# A nanobody against a bacterial rhodanese domain

A phenylalanine on a loop near the C-terminus marks one side of the binding site on this target, a rhodanese domain-containing protein from Pseudomonadota. The binder is a nanobody (VHH) of 115 residues. All structures and binding effects here come from computation rather than measurement.

Target sequence: MRKTLLVLLILSFVIVNTSRADDLAPESVKGARTISTETAKLFFNKGYLFIDVRGLEDYSVGHIPGAYHLSVRCDFDEQKLSAILNKAQPAVIYCNGSSCLGSSIAIKKAIEWGWTNIFYYREGITDWKQKSYPVFALEP

Starting nanobody: QVQLVESGGALVQPGGSLRLSCAASGFDFDGYYLRWYRQAPGKEREWVAGMYSKSSFKSYEDSVKGRFTISRDDARNTVYLQMNSLKPEDTAVYYCNVYIPNHYWGQGTQVTVSS

In silico complex, binder last:
């Protein structure tokens, strides 16, 4: 009995640990400006509209104060965006952070519909919380 | 016909206190994020404090934490800003604000902190 099959099975244990970078949100979205958490805070202080594109549960548990909720899966359409934001009006669109695709998807839609002053807050509410900036939870 | 009317601004010495009021009308007071902003001479308007209706949630800009307190009286549709330990840097016109989807501003009330 030759044990040559066992050596070939050992070669199949090469673990590919490198695929996590492909799951990250894009660094930029054409037609929008990517902003840091520090710039997002400056825009919050200036009174720019923030739009939270996460699911309702995430929004209810905690969001940037005054942010409008438009879920990218359920609520983010041109008519609803027009009801809260003029096409040249500045706005910050965010989701959880660099592992969340929702904000880049929403921004691509807004740009296609003709919004011209959208800021891509890629680091999202996760980094906002790490900076100890204000977070509001809805009360039932 | 949303209206916000600020009052209570005055000249005070450093270390003094003032209470600002914002009387609100023309909208359902519940469910909105109510804010105080201020604008110092030659500067852009900046957020100071905010609160939601029917909530214990209050938030403050770092430079005013521990000195300023935002509050509300739901029966009178009024938001307050209690300002203690006032500094010359607090000199500004103070504005009340709400977003319904558009910004509504009061006319502002002048606070001057000078010895």
């Amino acid at each position: 009995m030759r044990k040559t099959l066992l050596v070939l099975l050992i070669l199949s244990f090469v673990i590919v640990n490198t695929s996590r970078a492909d799951d990250l949100a894009p660094e930029s979205v054409k037609g929008a400006r990517t902003i840091s958490t520090e710039t997002a805070k400056l825009f919050f202080n200036k009174g720019y509209l923030f739009i939270d594109v996460r699911g309702l549960e995430d929004y209810s548990v905690g969001h940037i104060p005054g942010a409008y909720h438009l879920s990218v899966r359920c609520d983010f359409d041109e008519q609803k965006l027009s009801a809260i934001l003029n096409k040249a009006q500045p706005a910050v669109i965010y989701c959880n952070g660099s592992s969340c695709l929702g904000s880049s998807i929403a921004i691509k839609k807004a740009i296609e519909w003709g919004w011209t002053n959208i800021f891509y807050y890629r680091e999202g509410i996760t980094d906002w919380k790490q900076k100890s900036y204000p977070v509001f939870a809805l009360e039932p | 016909q949303v209206q916000l009317v600020e009052s209570g601004g005055a000249l005070v010495q450093p270390g003094g206190s003032l209470r600002l009021s914002c009387a609100a009308s023309g909208f359902d007071f519940d469910g909105y994020y109510l804010r105080w902003y201020r604008q110092a001479p030659g500067k852009e308007r900046e957020w100071v404090a905010g609160m939601y209706s029917k909530s214990s949630f209050k938030s403050y800009e770092d430079s005013v934490k521990g000195r300023f307190t935002i509050s509300r009286d739901d029966a009178r549709n009024t938001v307050y800003l209690q300002m203690n330990s006032l500094k010359p840097e607090d000199t500004a016109v103070y504005y009340c604000n709400v977003y319904i989807p558009n910004h509504y501003w009061g006319q502002g009330t002048q606070v001057t902190v000078s010895s």

Numbering is sequential along each chain and follows no antibody scheme. Each step changes the template, meaning the best nanobody so far, and is compared with it.

## CDR2 and its neighbours

In step 1, the binder with F57S is predicted to underperform the template. Phe57 in CDR2 rests on target Pro65, Val135 and Phe136, whereas serine reaches only Phe136. Other contacts rearrange, and binder Trp47 and Tyr52 lose hydrogen bonds to the target backbone. In this pose, the ring's nonpolar surface appears to help seat the loop.

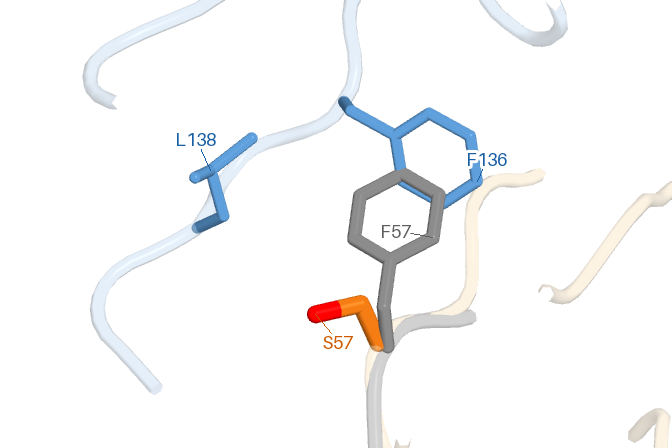
F57S near target Phe136 and Leu138, with the old binder laid onto the new pose; in close-ups, old side chains are gray, new ones orange and target residues blue. Each close-up shows one of several predicted models, with close polar atoms joined by dashes; a bond that most other predictions lack is treated as absent in the text.

Step 2 combines Y33K, Y52S, Y99L and I100V, and its predicted binding is judged far worse. In the template, Tyr33 covers target Pro65 and Gly66, Tyr52 lies against Pro65 and Phe136, and Tyr99 meets Leu49 and Tyr68. Ile100 only grazes the target. The variant has no reliable pose, and although losing three rings is a plausible cause, no single change can be blamed.

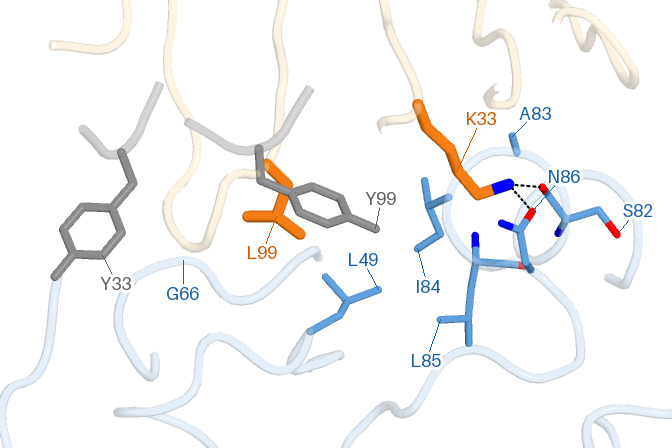
Y99L and Y33K with target Leu49, Gly66 and Ile84.

Swapped into the template in step 3, Y52L severely impairs predicted binding. Besides packing, Tyr52 hydrogen-bonds to target His63 and the Gly66 backbone. Leucine cannot make these bonds, which may be why no dependable pose emerges with this set of neighbouring residues.

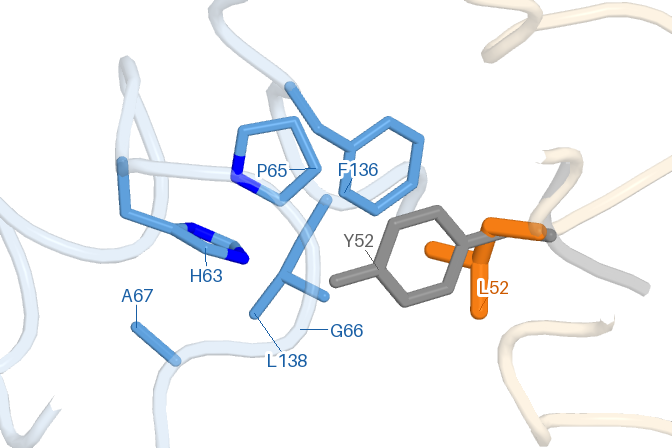
Y52L, laid onto the earlier pose, with target His63, Pro65, Gly66 and Phe136.

Carrying S56I in step 4, the binder forms a much weaker modelled interaction, with no settled pose. Ser56 bonds to target Glu139 through its backbone, which isoleucine could also do, so the contact does not explain the loss. A bulky, branched side chain may disturb the CDR2 turn.

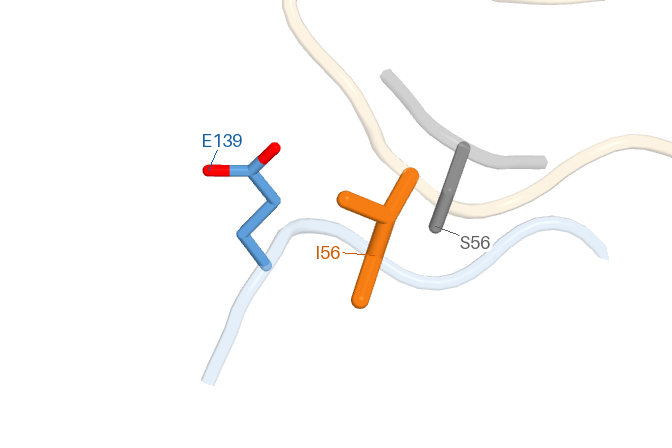
S56I beside target Glu139.

The step 5 binder, bearing Y33R, S55I, S56D and P101A, is predicted to fall far short of the template and cannot be placed reliably. Arginine brings charge to the uncharged target Pro65 and Gly66, while aspartate could repel target Glu139. The packing of Ser55 on target Phe136 and of Pro101 on target Ile84 is also at stake, so the cause remains open.

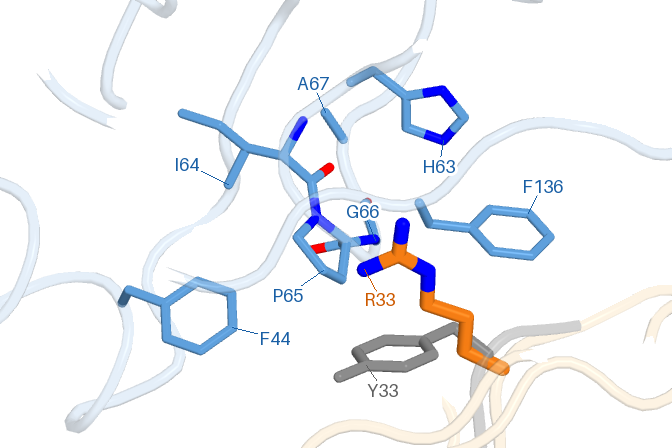
Y33R, laid onto the earlier pose, with target Phe44, Pro65 and Gly66.

## CDR3 and the surrounding loops

In step 6, H103Q makes predicted binding much weaker. His103 in CDR3 packs against target Gly47 and hydrogen-bonds to its backbone. Glutamine keeps the bond but loses the packing, while binder Tyr99 gains contact with target Ile84. These small differences do not account for so large a drop.

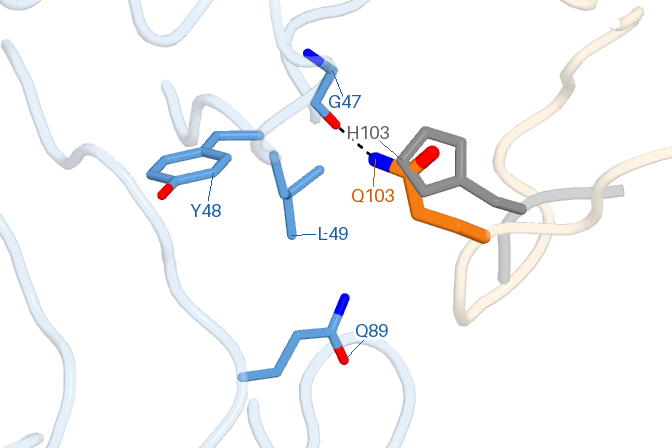
H103Q with target Gly47, Leu49 and Gln89.

In step 7, the binder with Y33V, K54W, Y99W and P101W is expected to underperform the template by a wide margin. Its pose is undetermined. Lys54 has no stable contact to lose, but Tyr99 hydrogen-bonds to target Gln89 and the Ile84 backbone through a hydroxyl that tryptophan lacks. Crowding in CDR3 or the loss of the Tyr33 ring could also contribute.

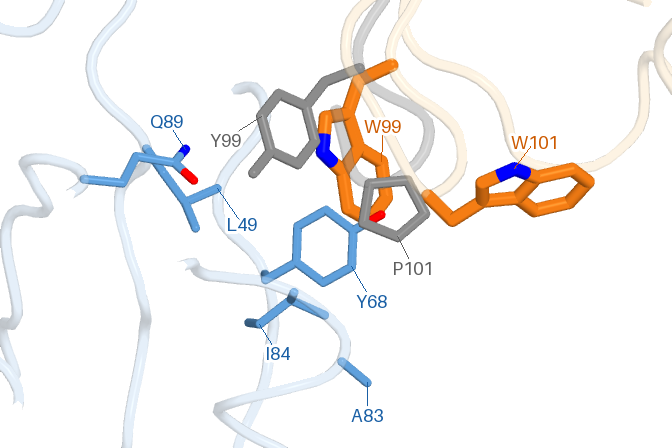
Y99W and P101W, laid onto the earlier pose, with target Leu49, Tyr68 and Ile84.

Step 8 introduces Y33G, S55E, F57L and I100Y, and computed binding is judged far poorer. Glycine removes the side chain covering target Pro65 and Gly66, and glutamate brings a charge toward target Phe136, near the acidic Glu139. With no trustworthy pose, these effects cannot be separated from those of the other two changes.

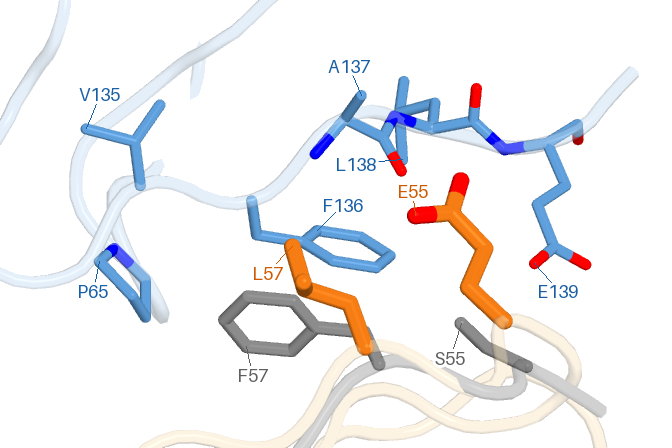
F57L and S55E, laid onto the earlier pose, with target Val135, Phe136 and Glu139.

Introduced together in step 9, Y33L, R35D, Y99W and P101K sharply impair modelled binding and leave the pose unresolved. R35D reverses a charge that just brushes target Gly66, and P101K puts a charge where proline meets the nonpolar target Ile84. Either may be costly, as may replacing the tyrosines.

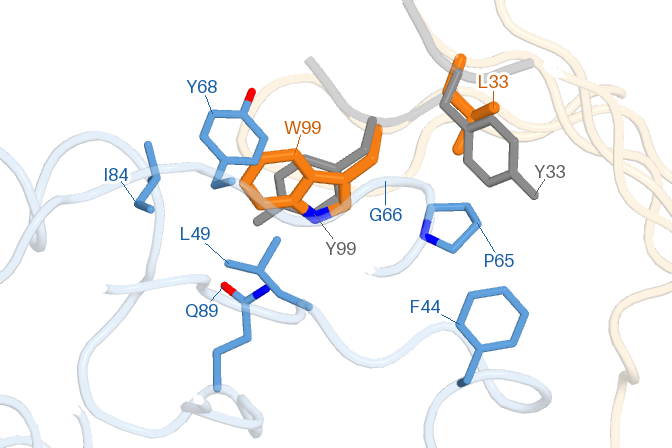
Y99W and Y33L, laid onto the earlier pose, with target Leu49, Pro65, Gly66 and Tyr68.

Carrying Y33M, S59L, I100F and H103N in step 10, the binder is predicted to interact far more weakly. Ser59 sits against target Pro134, where leucine may not fit, and the rings over target Pro65 and Gly47 are gone. No credible pose is available to distinguish these explanations.

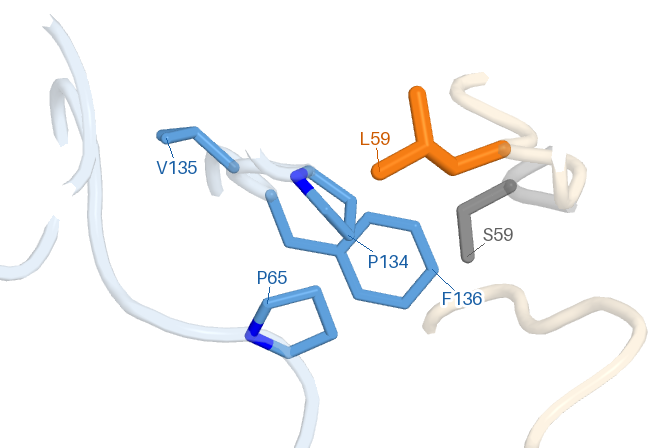
S59L with target Pro65, Pro134, Val135 and Phe136.

In step 11, the binder bearing P101L is predicted to outperform the template by a wide margin, and it becomes the new template. Proline packs on target Ile84, while leucine lightly touches Tyr68, Ala83 and Ile84, and binder Ser55 loses contact with target Phe136. Such light contacts do not explain the size of the gain. Leucine may suit this nonpolar patch, or removing proline may let CDR3 relax.

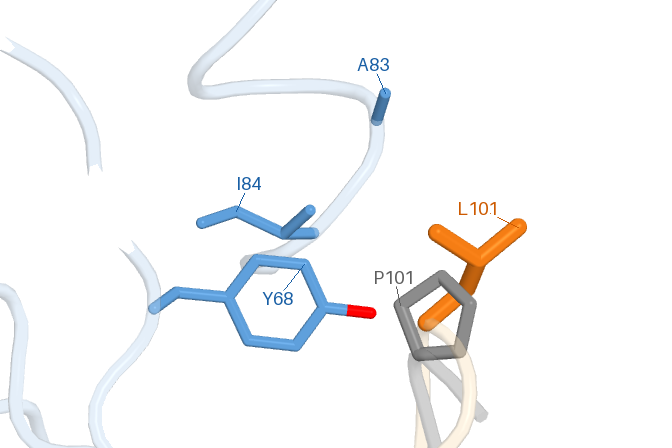
P101L with target Tyr68, Ala83 and Ile84.

## The central Pro65 and Gly66 patch of the target

In step 12, Y33V makes computed binding far weaker, and the pose becomes uncertain. Tyr33 in this template spans target Phe44, Pro65 and Gly66. Aromatic rings stack well on proline and on the exposed backbone of glycine, and valine is probably too short to cover that surface.

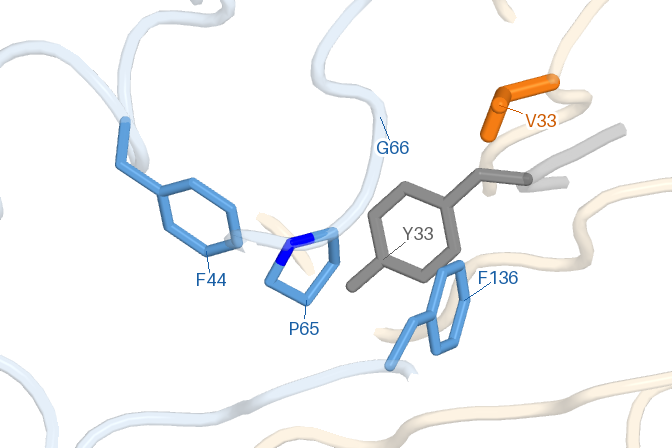
Y33V with target Phe44, Pro65, Gly66 and Phe136.

In step 13, the binder with Y33F, Y52L, N102E and H103A is predicted to outbind the template, and all four changes are carried forward. The pose shifts. Phe33 keeps a ring on target Pro65 and Gly66 and trades Phe44 for Phe136. Leu52 holds target Phe136 but gives up Pro65 and the bond to Gly66. Glu102 meets target Gln89, where asparagine had no stable partner, and Ala103 only skims target Gly47, without the hydrogen bond.

No change can be credited alone. Y52L by itself is strongly disfavored in step 3, so its effect seems to depend on the surrounding residues and the pose.

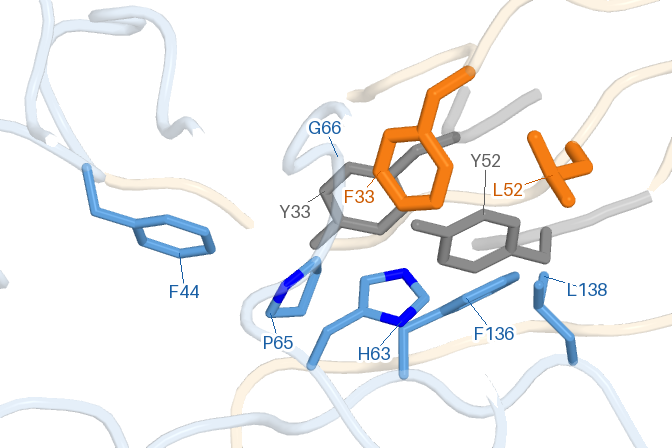
Y33F and Y52L with target Phe44, Pro65, Gly66 and Phe136.

Step 14 tests L101H, and predicted binding is judged much worse, with no reliable pose. Leu101 now packs on target Ile84 and Leu85. A flat, polar imidazole is probably a poor match for these aliphatic side chains.

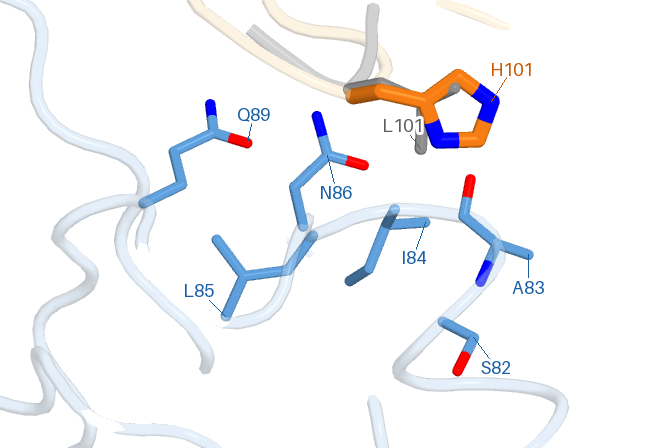
L101H with target Ala83, Ile84 and Leu85.

## The target's C-terminal loop

Swapped in at step 15, K58F, S59I, L101I and E102N greatly impair predicted binding, and no convincing pose remains. Lys58 only grazes target Phe136, but Ser59 packs on it and hydrogen-bonds to the target's Val135 backbone, a role that isoleucine is unlikely to fill. The CDR3 changes may also disturb contacts with target Ile84, Leu85 and Gln89, so the cause is not isolated.

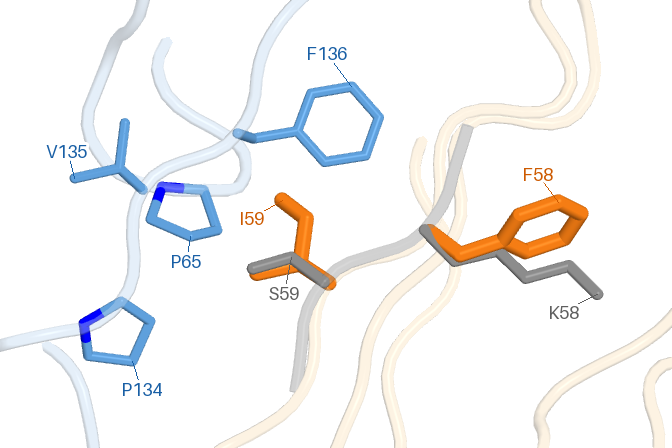
S59I and K58F, laid onto the earlier pose, with target Pro134, Val135 and Phe136.

Carrying F57S in step 16, the binder forms a stronger predicted interaction and becomes the template. Since the pose shift, Phe57 has left target Pro65 and lies along Phe136, Leu138, Glu139 and Pro140. Serine keeps only Phe136 of these but adds a hydrogen bond to the target's Ala137 backbone. That bond, absent in step 1, may explain why the same change now has the opposite effect.

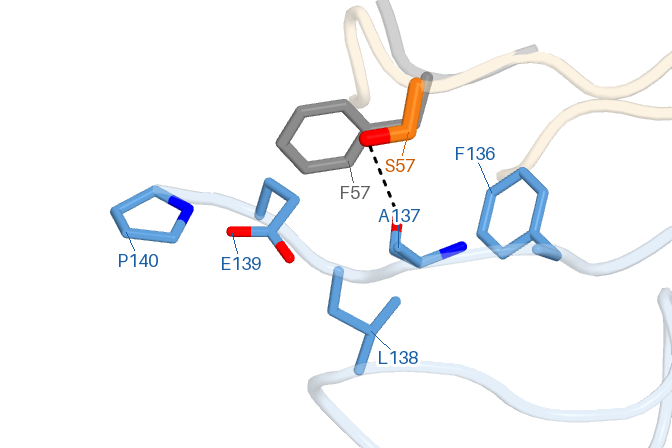
F57S with target Phe136, Ala137, Leu138, Glu139 and Pro140.

The step 17 binder, bearing Y32W, F33L, K58E and A103T, is predicted to perform far below the template and has no well-defined pose. Tyr32, Lys58 and Ala103 make only glancing contacts, with target Tyr68, Phe136 and Gly47 respectively. Removing the Phe33 ring from target Pro65, Gly66 and Phe136 is the likeliest cause, although it is not isolated.

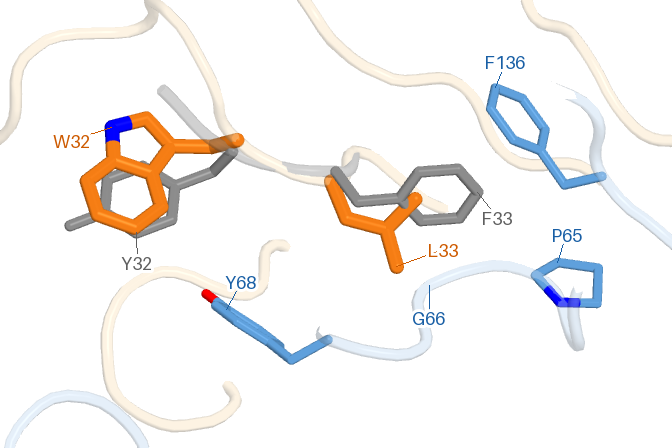
F33L and Y32W, laid onto the earlier pose, with target Pro65, Gly66, Tyr68 and Phe136.

## The whole interface

The best design is that of step 16, which carries Y33F, Y52L, F57S, P101L, N102E and H103A. Its interface is modelled with confidence, and it is predicted to bind far better than the starting nanobody.

Final nanobody: QVQLVESGGALVQPGGSLRLSCAASGFDFDGYFLRWYRQAPGKEREWVAGMLSKSSSKSYEDSVKGRFTISRDDARNTVYLQMNSLKPEDTAVYYCNVYILEAYWGQGTQVTVSS

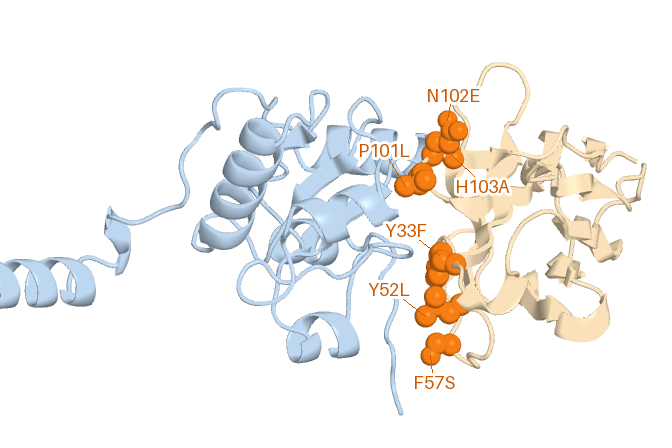
The final complex, with the target pale blue, the binder pale orange and side chains that differ from the start as orange spheres.

The predictions favor an aromatic ring at binder position 33, over target Pro65 and Gly66, and leucine at 101, against target Ala83, Ile84 and Leu85. In the final pose, Phe33 and Leu52 pack on target Phe136, while the small, polar Ser57 and Ser59 bond to the backbone on either side of it. Binder Tyr99 covers target Leu49, and Glu102 meets target Gln89. The framework, untested by any change, contributes the aromatic Tyr37, Trp47 and Trp105 around target residues 44 to 47, and a salt bridge from Glu61 to target Lys41.

The predictions disfavor non-aromatic residues at binder position 33, histidine at 101 and, in the starting pose, isoleucine at 56 or glutamine at 103. Replacing Tyr99 or enlarging Ser59 also looks unfavorable, though only within combined changes. Leucine at 52 and serine at 57 are favored only in the context of the shifted pose, so the computed preferences at those positions should be rechecked whenever the binder moves.